# Nanobody Design Against a MarR Family Regulator

The target is a MarR family transcriptional regulator from Bacillota, possibly a single domain of the protein.

Target sequence: MDKTPQFNIEETFCEYLSKYYRGSNNPASSKTLEAVFHVKGSEIRRIVNSLRSKGEPICSDYDGYFYADNQHEINATIAQLTSRIQKIAKARDGLVNRTGKDD

Starting nanobody: EVQLVESGGGVVQPGGSLRLSCAASGFSIDDAFMYWYRQAAGIERELIASISLRGRTRYVDSVKGRFTISRDNSENTMYLQMNSLRAEDTGLYYCAANVLSGGADRGGGAYSYWGQGTLVTVSS

Modelled complex:
């Protein structure tokens, strides 16, 4: 096959964003990243989660992913993640607290 | 129009040294992840060293400490300095590149390119 095995796809992905897609005004869409790395969107999400867990400043907004240029961008991504955690917790709590209200 | 041309292979005694070159044309090595692979007879081609977009180098354990990958952006050339060569280092050495510039909006994956290889023989 023509595909060159990568030594570490997560590191490659991180360096690619840091070089070409910096700051909130220059995001890479999931479609772009899927095409560049020949992976599905689920794999992009796995890679981003792994990089964030290691402290890499991979940010996201409605338009895609980017490497942070400043702390405000990191803080905005933290706030988005915090909001998702709260929504997940609310769904979990709903299951825990279901009432069986004669439904 | 993209080409990778290896040179510097040859016959060397155990303990000797060689420096391989990979001259790139048709793209800037600044926009590529660059790799050295080797292939011994009857064995699948193996990645042995890489250099990232930002210049970070990585090596497999069997060559770590003996081989050094580098690049010279002004010559658009990547190098592999091979020291303390052993019989097990014998094989065909390929450079490879994942070129990412200009292709991001077109669909498909990274563009991968291979050189034709340069033979390294370590024998007494």

Numbering runs sequentially along each chain, not by an antibody scheme. The target's site combines an N-terminal loop bearing Pro5 and Phe7, a helix presenting Glu11, Thr12, Glu15, Tyr16, Lys19 and Tyr20, a loop carrying Tyr21 and Asn26, and helical Val36 and Phe37.

In the starting design, our first lead, the framework covers the N-terminal loop, CDR1 and CDR2 meet the helix's charged residues, and CDR3 reaches target Tyr16 and Val36. All structures here are modeled, so every binding effect is a prediction rather than a measurement.

## 1. Arginine 54 to lysine

After arginine 54 becomes lysine, predicted affinity is about the same. Both CDR2 residues rest against target Glu15 and hydrogen-bond to it through their backbone. Lysine adds a hydrogen bond to target Ser18 without evident benefit, so the current lead keeps arginine.

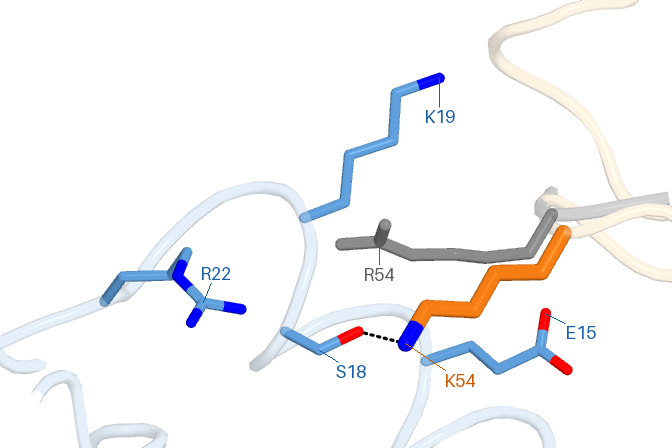
Arginine 54 (old, gray) to lysine (new, orange), with target Glu15, Ser18 and Lys19 in blue. In every panel, a dashed line is a polar contact in that particular model; the text follows the consensus of the predictions, so the two can differ.

## 2. Aspartate 31 to tryptophan, phenylalanine 33 to asparagine

Where both CDR1 edits are made, predicted affinity slips. Binder Asp31 ordinarily forms a salt bridge with target Lys19 and a hydrogen bond with Tyr20, while binder Phe33 covers target Thr12. The candidate cannot be placed reliably, and either edit could be responsible.

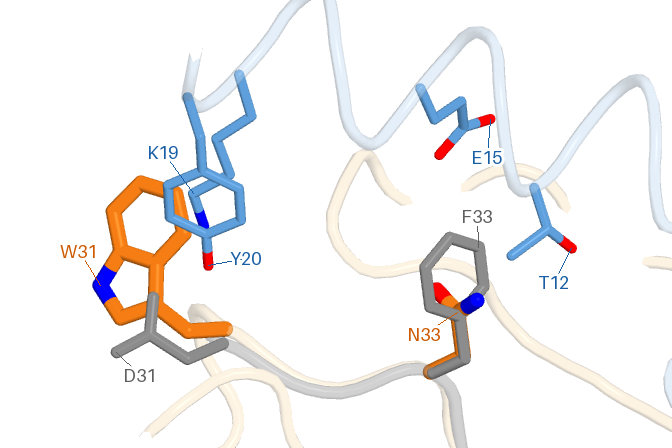
Aspartate 31 to tryptophan and phenylalanine 33 to asparagine, overlaid on the earlier pose near target Thr12, Lys19 and Tyr20.

## 3. Alanine 104 to methionine

The short version for alanine 104 to methionine: likely no change in predicted binding. This CDR3 alanine only grazes target Tyr21, so there may be little to lose. Methionine's placement is uncertain, and alanine stays.

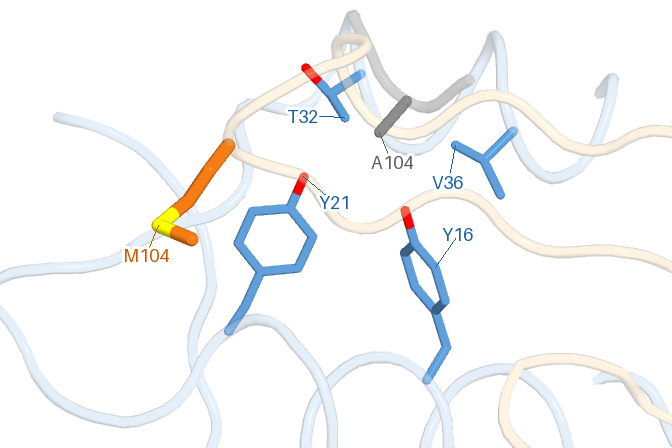
Alanine 104 to methionine, overlaid on the earlier pose near target Tyr21 and Thr32.

## 4. Serine 52 to asparagine, glycine 109 to valine

In this double mutant, modeled target binding is diminished. Ser52 in CDR2 hydrogen-bonds to target Glu15, and Gly109 in CDR3 skims target Ala35, Val36 and His38. Both replacements add bulk, but no dependable model shows whether either causes crowding.

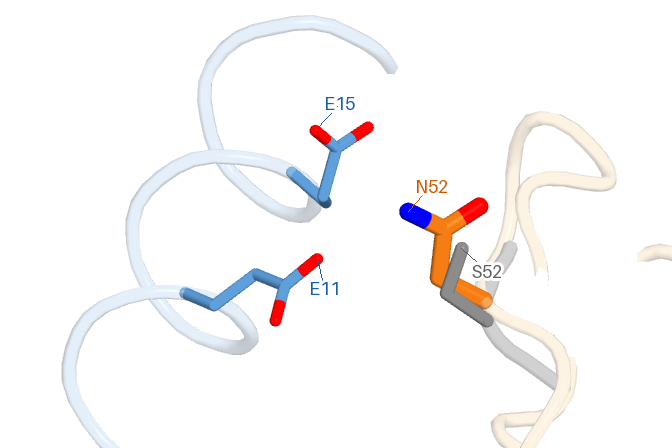
Serine 52 to asparagine, beside target Glu11 and Glu15.

## 5. Serine 52 to lysine

After serine 52 becomes lysine, predicted affinity is lower. A positive charge might seem to suit target Glu15, serine's hydrogen-bond partner. The new geometry is unresolved, but lysine may simply be too long for this spot.

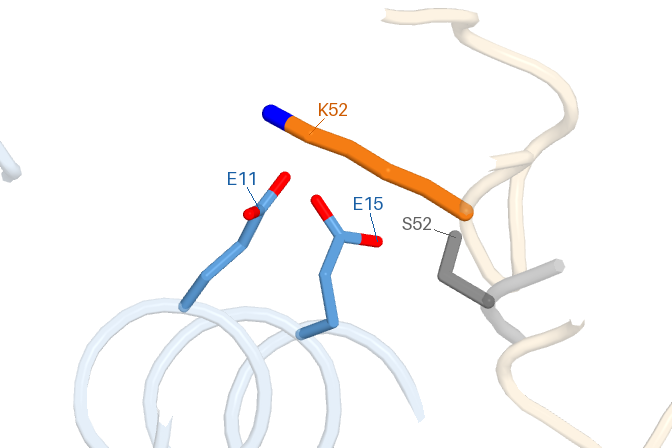
Serine 52 to lysine, beside target Glu11 and Glu15.

## 6. Leucine 53 to lysine, arginine 58 to tyrosine

Where these CDR2 edits are made, computed affinity drops. Binder Leu53 lies against target Glu15 and bonds to it through the backbone. Binder Arg58 rests on target Phe7 and forms a salt bridge with Glu11, which neutral tyrosine cannot do. No trustworthy structure emerges, and the two effects cannot be separated.

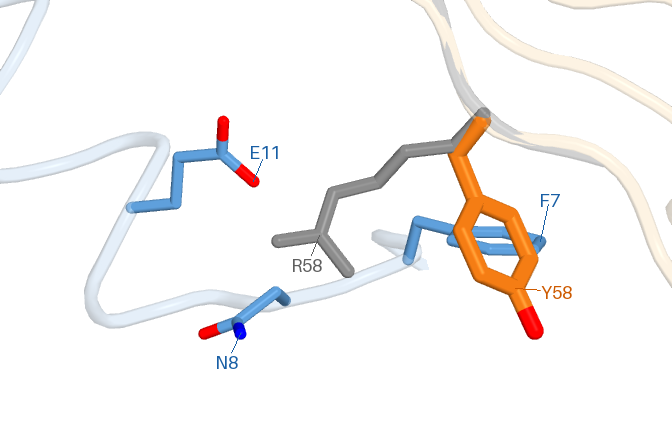
Arginine 58 to tyrosine, overlaid on the earlier pose near target Phe7, Asn8 and Glu11.

## 7. Serine 52 to asparagine

The short version for serine 52 to asparagine alone: worse predicted binding. This edit therefore hurts even without candidate 4's valine. Asparagine can form hydrogen bonds too, so its larger size beside target Glu15 is a plausible cause, though its placement is uncertain.

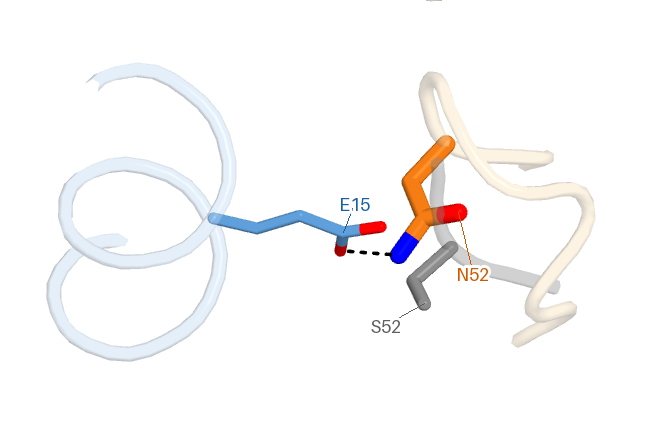
Serine 52 to asparagine, with target Glu15.

## 8. Alanine 110 to tyrosine

With alanine 110 mutated to tyrosine, modeled binding is preserved. This CDR3 position trades a backbone hydrogen bond to target Val36 for packing against Thr4, Val36 and Phe37. Binder Tyr35 and Asn98 also gain hydrogen bonds to target Pro5's backbone. Gains and losses may cancel, and the current lead stands.

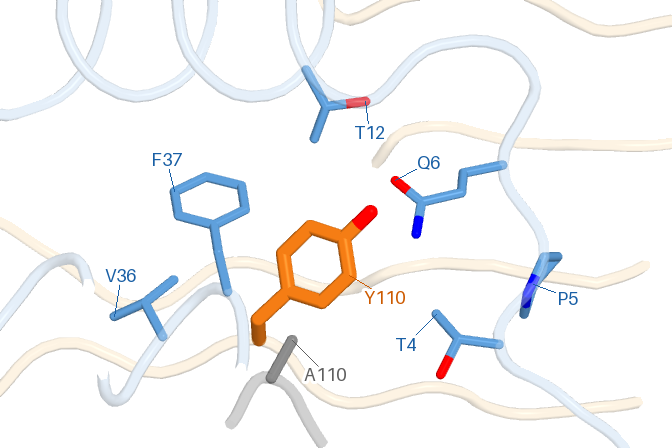
Alanine 110 to tyrosine, among target Thr4, Val36 and Phe37.

## 9. Asparagine 98 to phenylalanine

After asparagine 98 becomes phenylalanine, predicted affinity is higher. The CDR3 asparagine hardly reaches target Gln6, whereas the ring settles against target Thr12, plausibly burying more nonpolar surface. This candidate becomes the current lead.

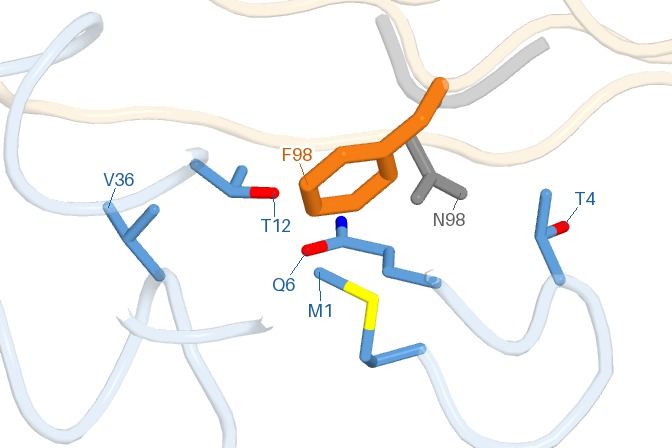
Asparagine 98 to phenylalanine, near target Gln6 and Thr12.

## 10. Leucine 100 to phenylalanine

Where leucine 100 becomes phenylalanine, expected affinity slips. This CDR3 leucine sits against target Tyr16, with its backbone bonded to Tyr20. The ring touches target Tyr16, Tyr20 and Val36, but that bond disappears, as does one from binder Ser101 to target Tyr16. Extra bulk may displace the loop.

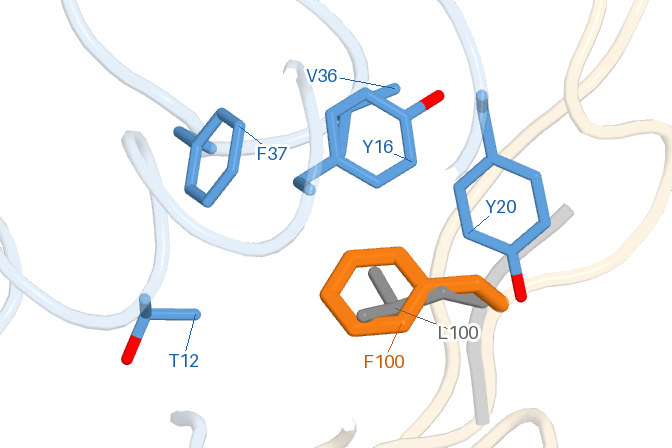
Leucine 100 to phenylalanine, among target Tyr16, Tyr20 and Val36.

## 11. Alanine 104 to valine

The short version for alanine 104 to valine: weaker binding is expected. In the current lead, Ala104's backbone hydrogen-bonds to target Asn26. Valine branches close to the backbone and might disfavor that loop shape, though no reliable model confirms this.

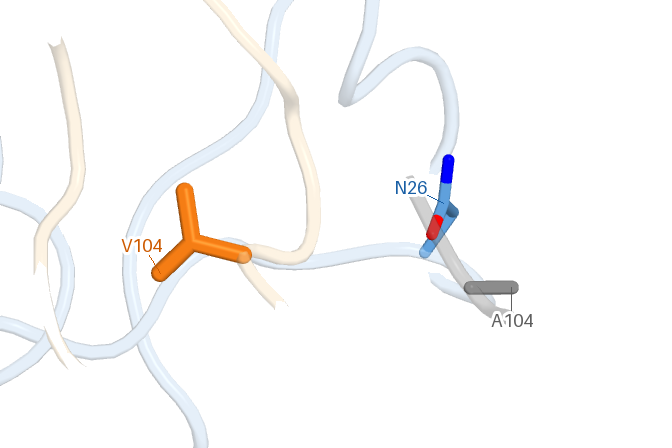
Alanine 104 to valine, overlaid on the earlier pose beside target Asn26.

## 12. Arginine 54 to phenylalanine

With arginine 54 mutated to phenylalanine, modeled binding is enhanced. The contacts with target Glu15 survive, while a hydrogen bond to target Ser18 gives way to packing against Ser18 and Lys19. Even polar side chains offer carbon surface, which a flat ring may cover well. Phe54 joins the current lead.

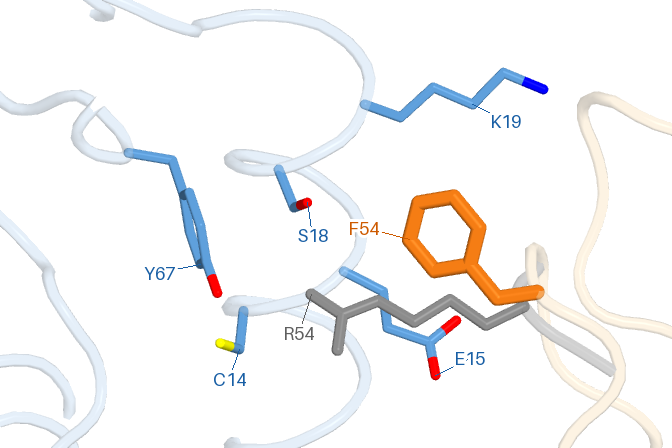
Arginine 54 to phenylalanine, near target Glu15, Ser18 and Lys19.

## 13. Serine 52 to glycine

After serine 52 becomes glycine, predicted affinity is about the same. Target Glu15 loses hydrogen bonds from both the serine and binder Phe54's backbone. Since asparagine and lysine fare worse, smallness seems to matter more here than hydrogen bonding. Serine stays.

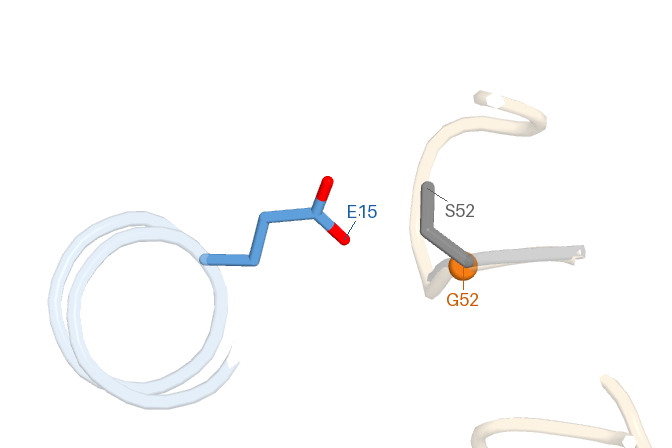
Serine 52 to glycine, beside target Glu15.

## 14. Glycine 103 to proline

Where glycine 103 in CDR3 becomes proline, computed affinity is preserved. A backbone bond to target Tyr21 is exchanged for packing against Tyr20 and Tyr21. Binder Gly102 gains backbone bonds to the target while binder Ser101 and Ala104 lose theirs, suggesting an even trade. The edit is not kept.

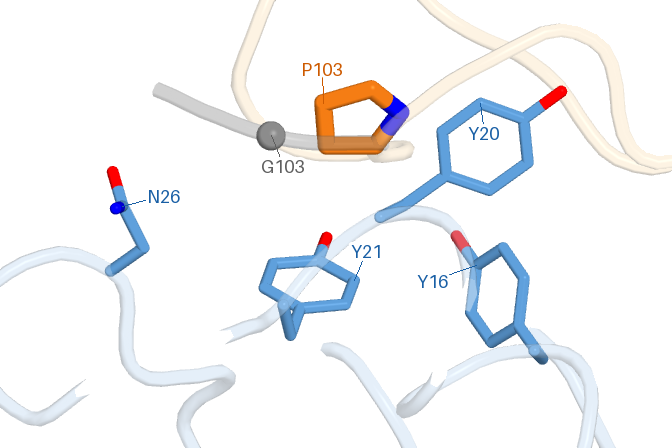
Glycine 103 to proline, near target Tyr20 and Tyr21.

## 15. Phenylalanine 33 to histidine

The short version for phenylalanine 33 to histidine: worse predicted binding. The more polar ring keeps contact with target Thr12 but leaves Glu15. Although binder Phe98 gains target Phe37, CDR3 loses backbone bonds to target Tyr21 and Asn26, so the cost may be partly indirect.

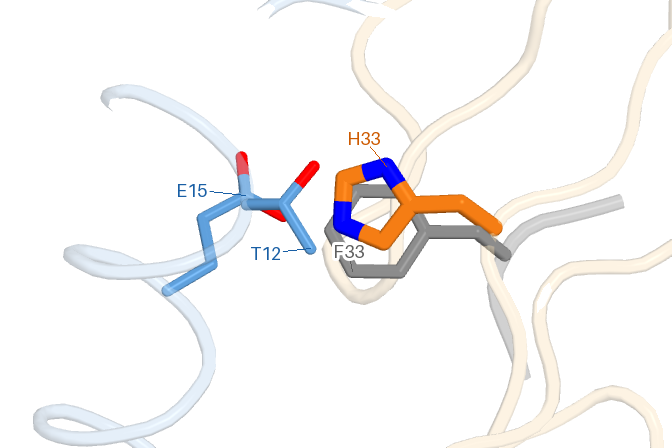
Phenylalanine 33 to histidine, beside target Thr12 and Glu15.

## 16. Serine 50 to leucine, leucine 100 to tyrosine

In this double mutant, modeled binding is sharply diminished. Ser50 in CDR2 normally lies against target Phe7, and binder Leu100 against target Tyr16. Enlarging both may overfill the interface, but the candidate has no credible bound arrangement to inspect.

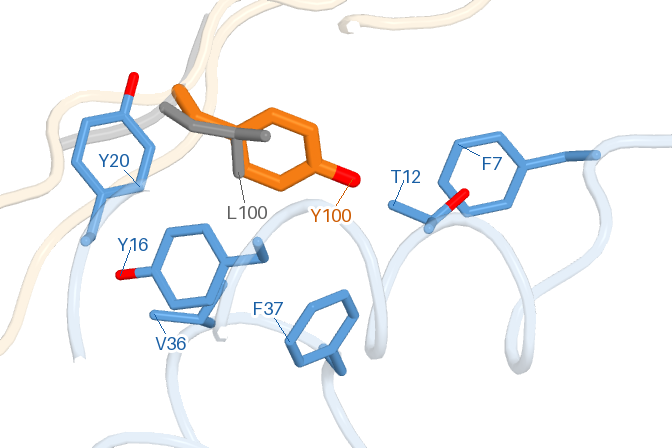
Leucine 100 to tyrosine, near target Tyr16, Tyr20 and Val36.

## 17. Leucine 100 to tyrosine, glycine 107 to methionine

After these CDR3 edits, predicted affinity is far lower. Binder Tyr100 contacts target Tyr16, Val36 and Phe37, while binder Met107 merely brushes target Ala35. The loop loses its backbone bonds to target Tyr21 and its packing on Thr12. Both large drops share Tyr100, which makes it suspect, although it is never tested alone.

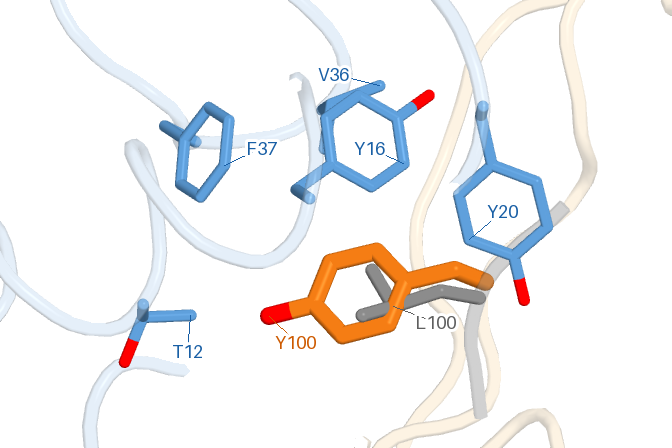
Leucine 100 to tyrosine, among target Tyr16, Val36 and Phe37.

## 18. Tyrosine 35 to valine

Where tyrosine 35 becomes valine, expected affinity holds. This CDR1 position shifts from target Gln6 to Pro5, and binder Phe98 moves from target Thr12 to Pro5. The N-terminal loop seems to accept alternative packing. The current lead keeps tyrosine.

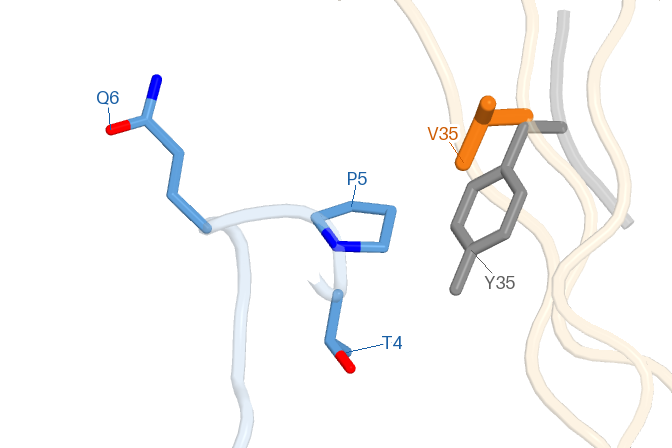
Tyrosine 35 to valine, near target Thr4, Pro5 and Gln6.

## 19. Phenylalanine 33 to valine, alanine 104 to arginine

The short version for this pair: better predicted binding. Direct contacts do not explain it, since binder Val33 only grazes target Thr12, and binder Arg104 skims target Asn25 and Asn26 without alanine's backbone bond. Elsewhere, binder Leu53 gains target Tyr16 and binder Arg58 gains target Asn8, while binder Phe98 leaves target Thr12. The interface may be resettling. Both edits are kept, and neither can be credited alone.

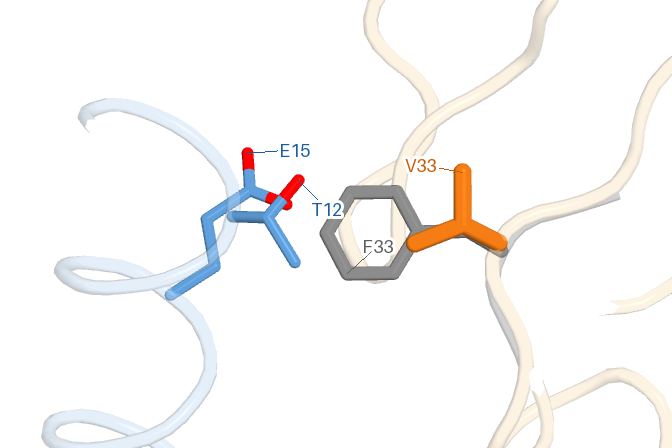
Phenylalanine 33 to valine, beside target Thr12 and Glu15.

## What the target wants

Candidate 19 is the best overall, carrying Val33, Phe54, Phe98 and Arg104, and is predicted to bind far better than the start.

Final nanobody: EVQLVESGGGVVQPGGSLRLSCAASGFSIDDAVMYWYRQAAGIERELIASISLFGRTRYVDSVKGRFTISRDNSENTMYLQMNSLRAEDTGLYYCAAFVLSGGRDRGGGAYSYWGQGTLVTVSS

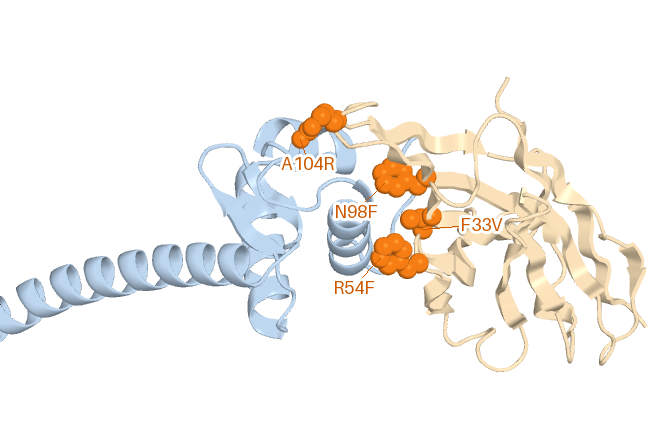
The final complex, with the target pale blue, the binder pale orange and side chains that differ from the start as orange spheres.

The predictions favor a binder that spans the target's helix and neighboring loops. Binder Tyr37, Leu47, Ser50, Arg58 and Val60 cover target Pro5 and Phe7. Binder Asp31 and Arg56 supply opposite charges for target Lys19 and Glu11. Backbone bonds tie CDR2 to target Glu15, and CDR3 to target Tyr16, Tyr20 and Tyr21.

On the binder, the models favor a small residue at 52, leucine at 100, phenylalanine at 54 and 98, and Val33 together with Arg104. They disfavor larger residues at 52, aromatic rings at 100, histidine at 33 and valine at 104. Added packing brings no predicted gain in the candidates where it replaces a CDR3 residue's own backbone hydrogen bond.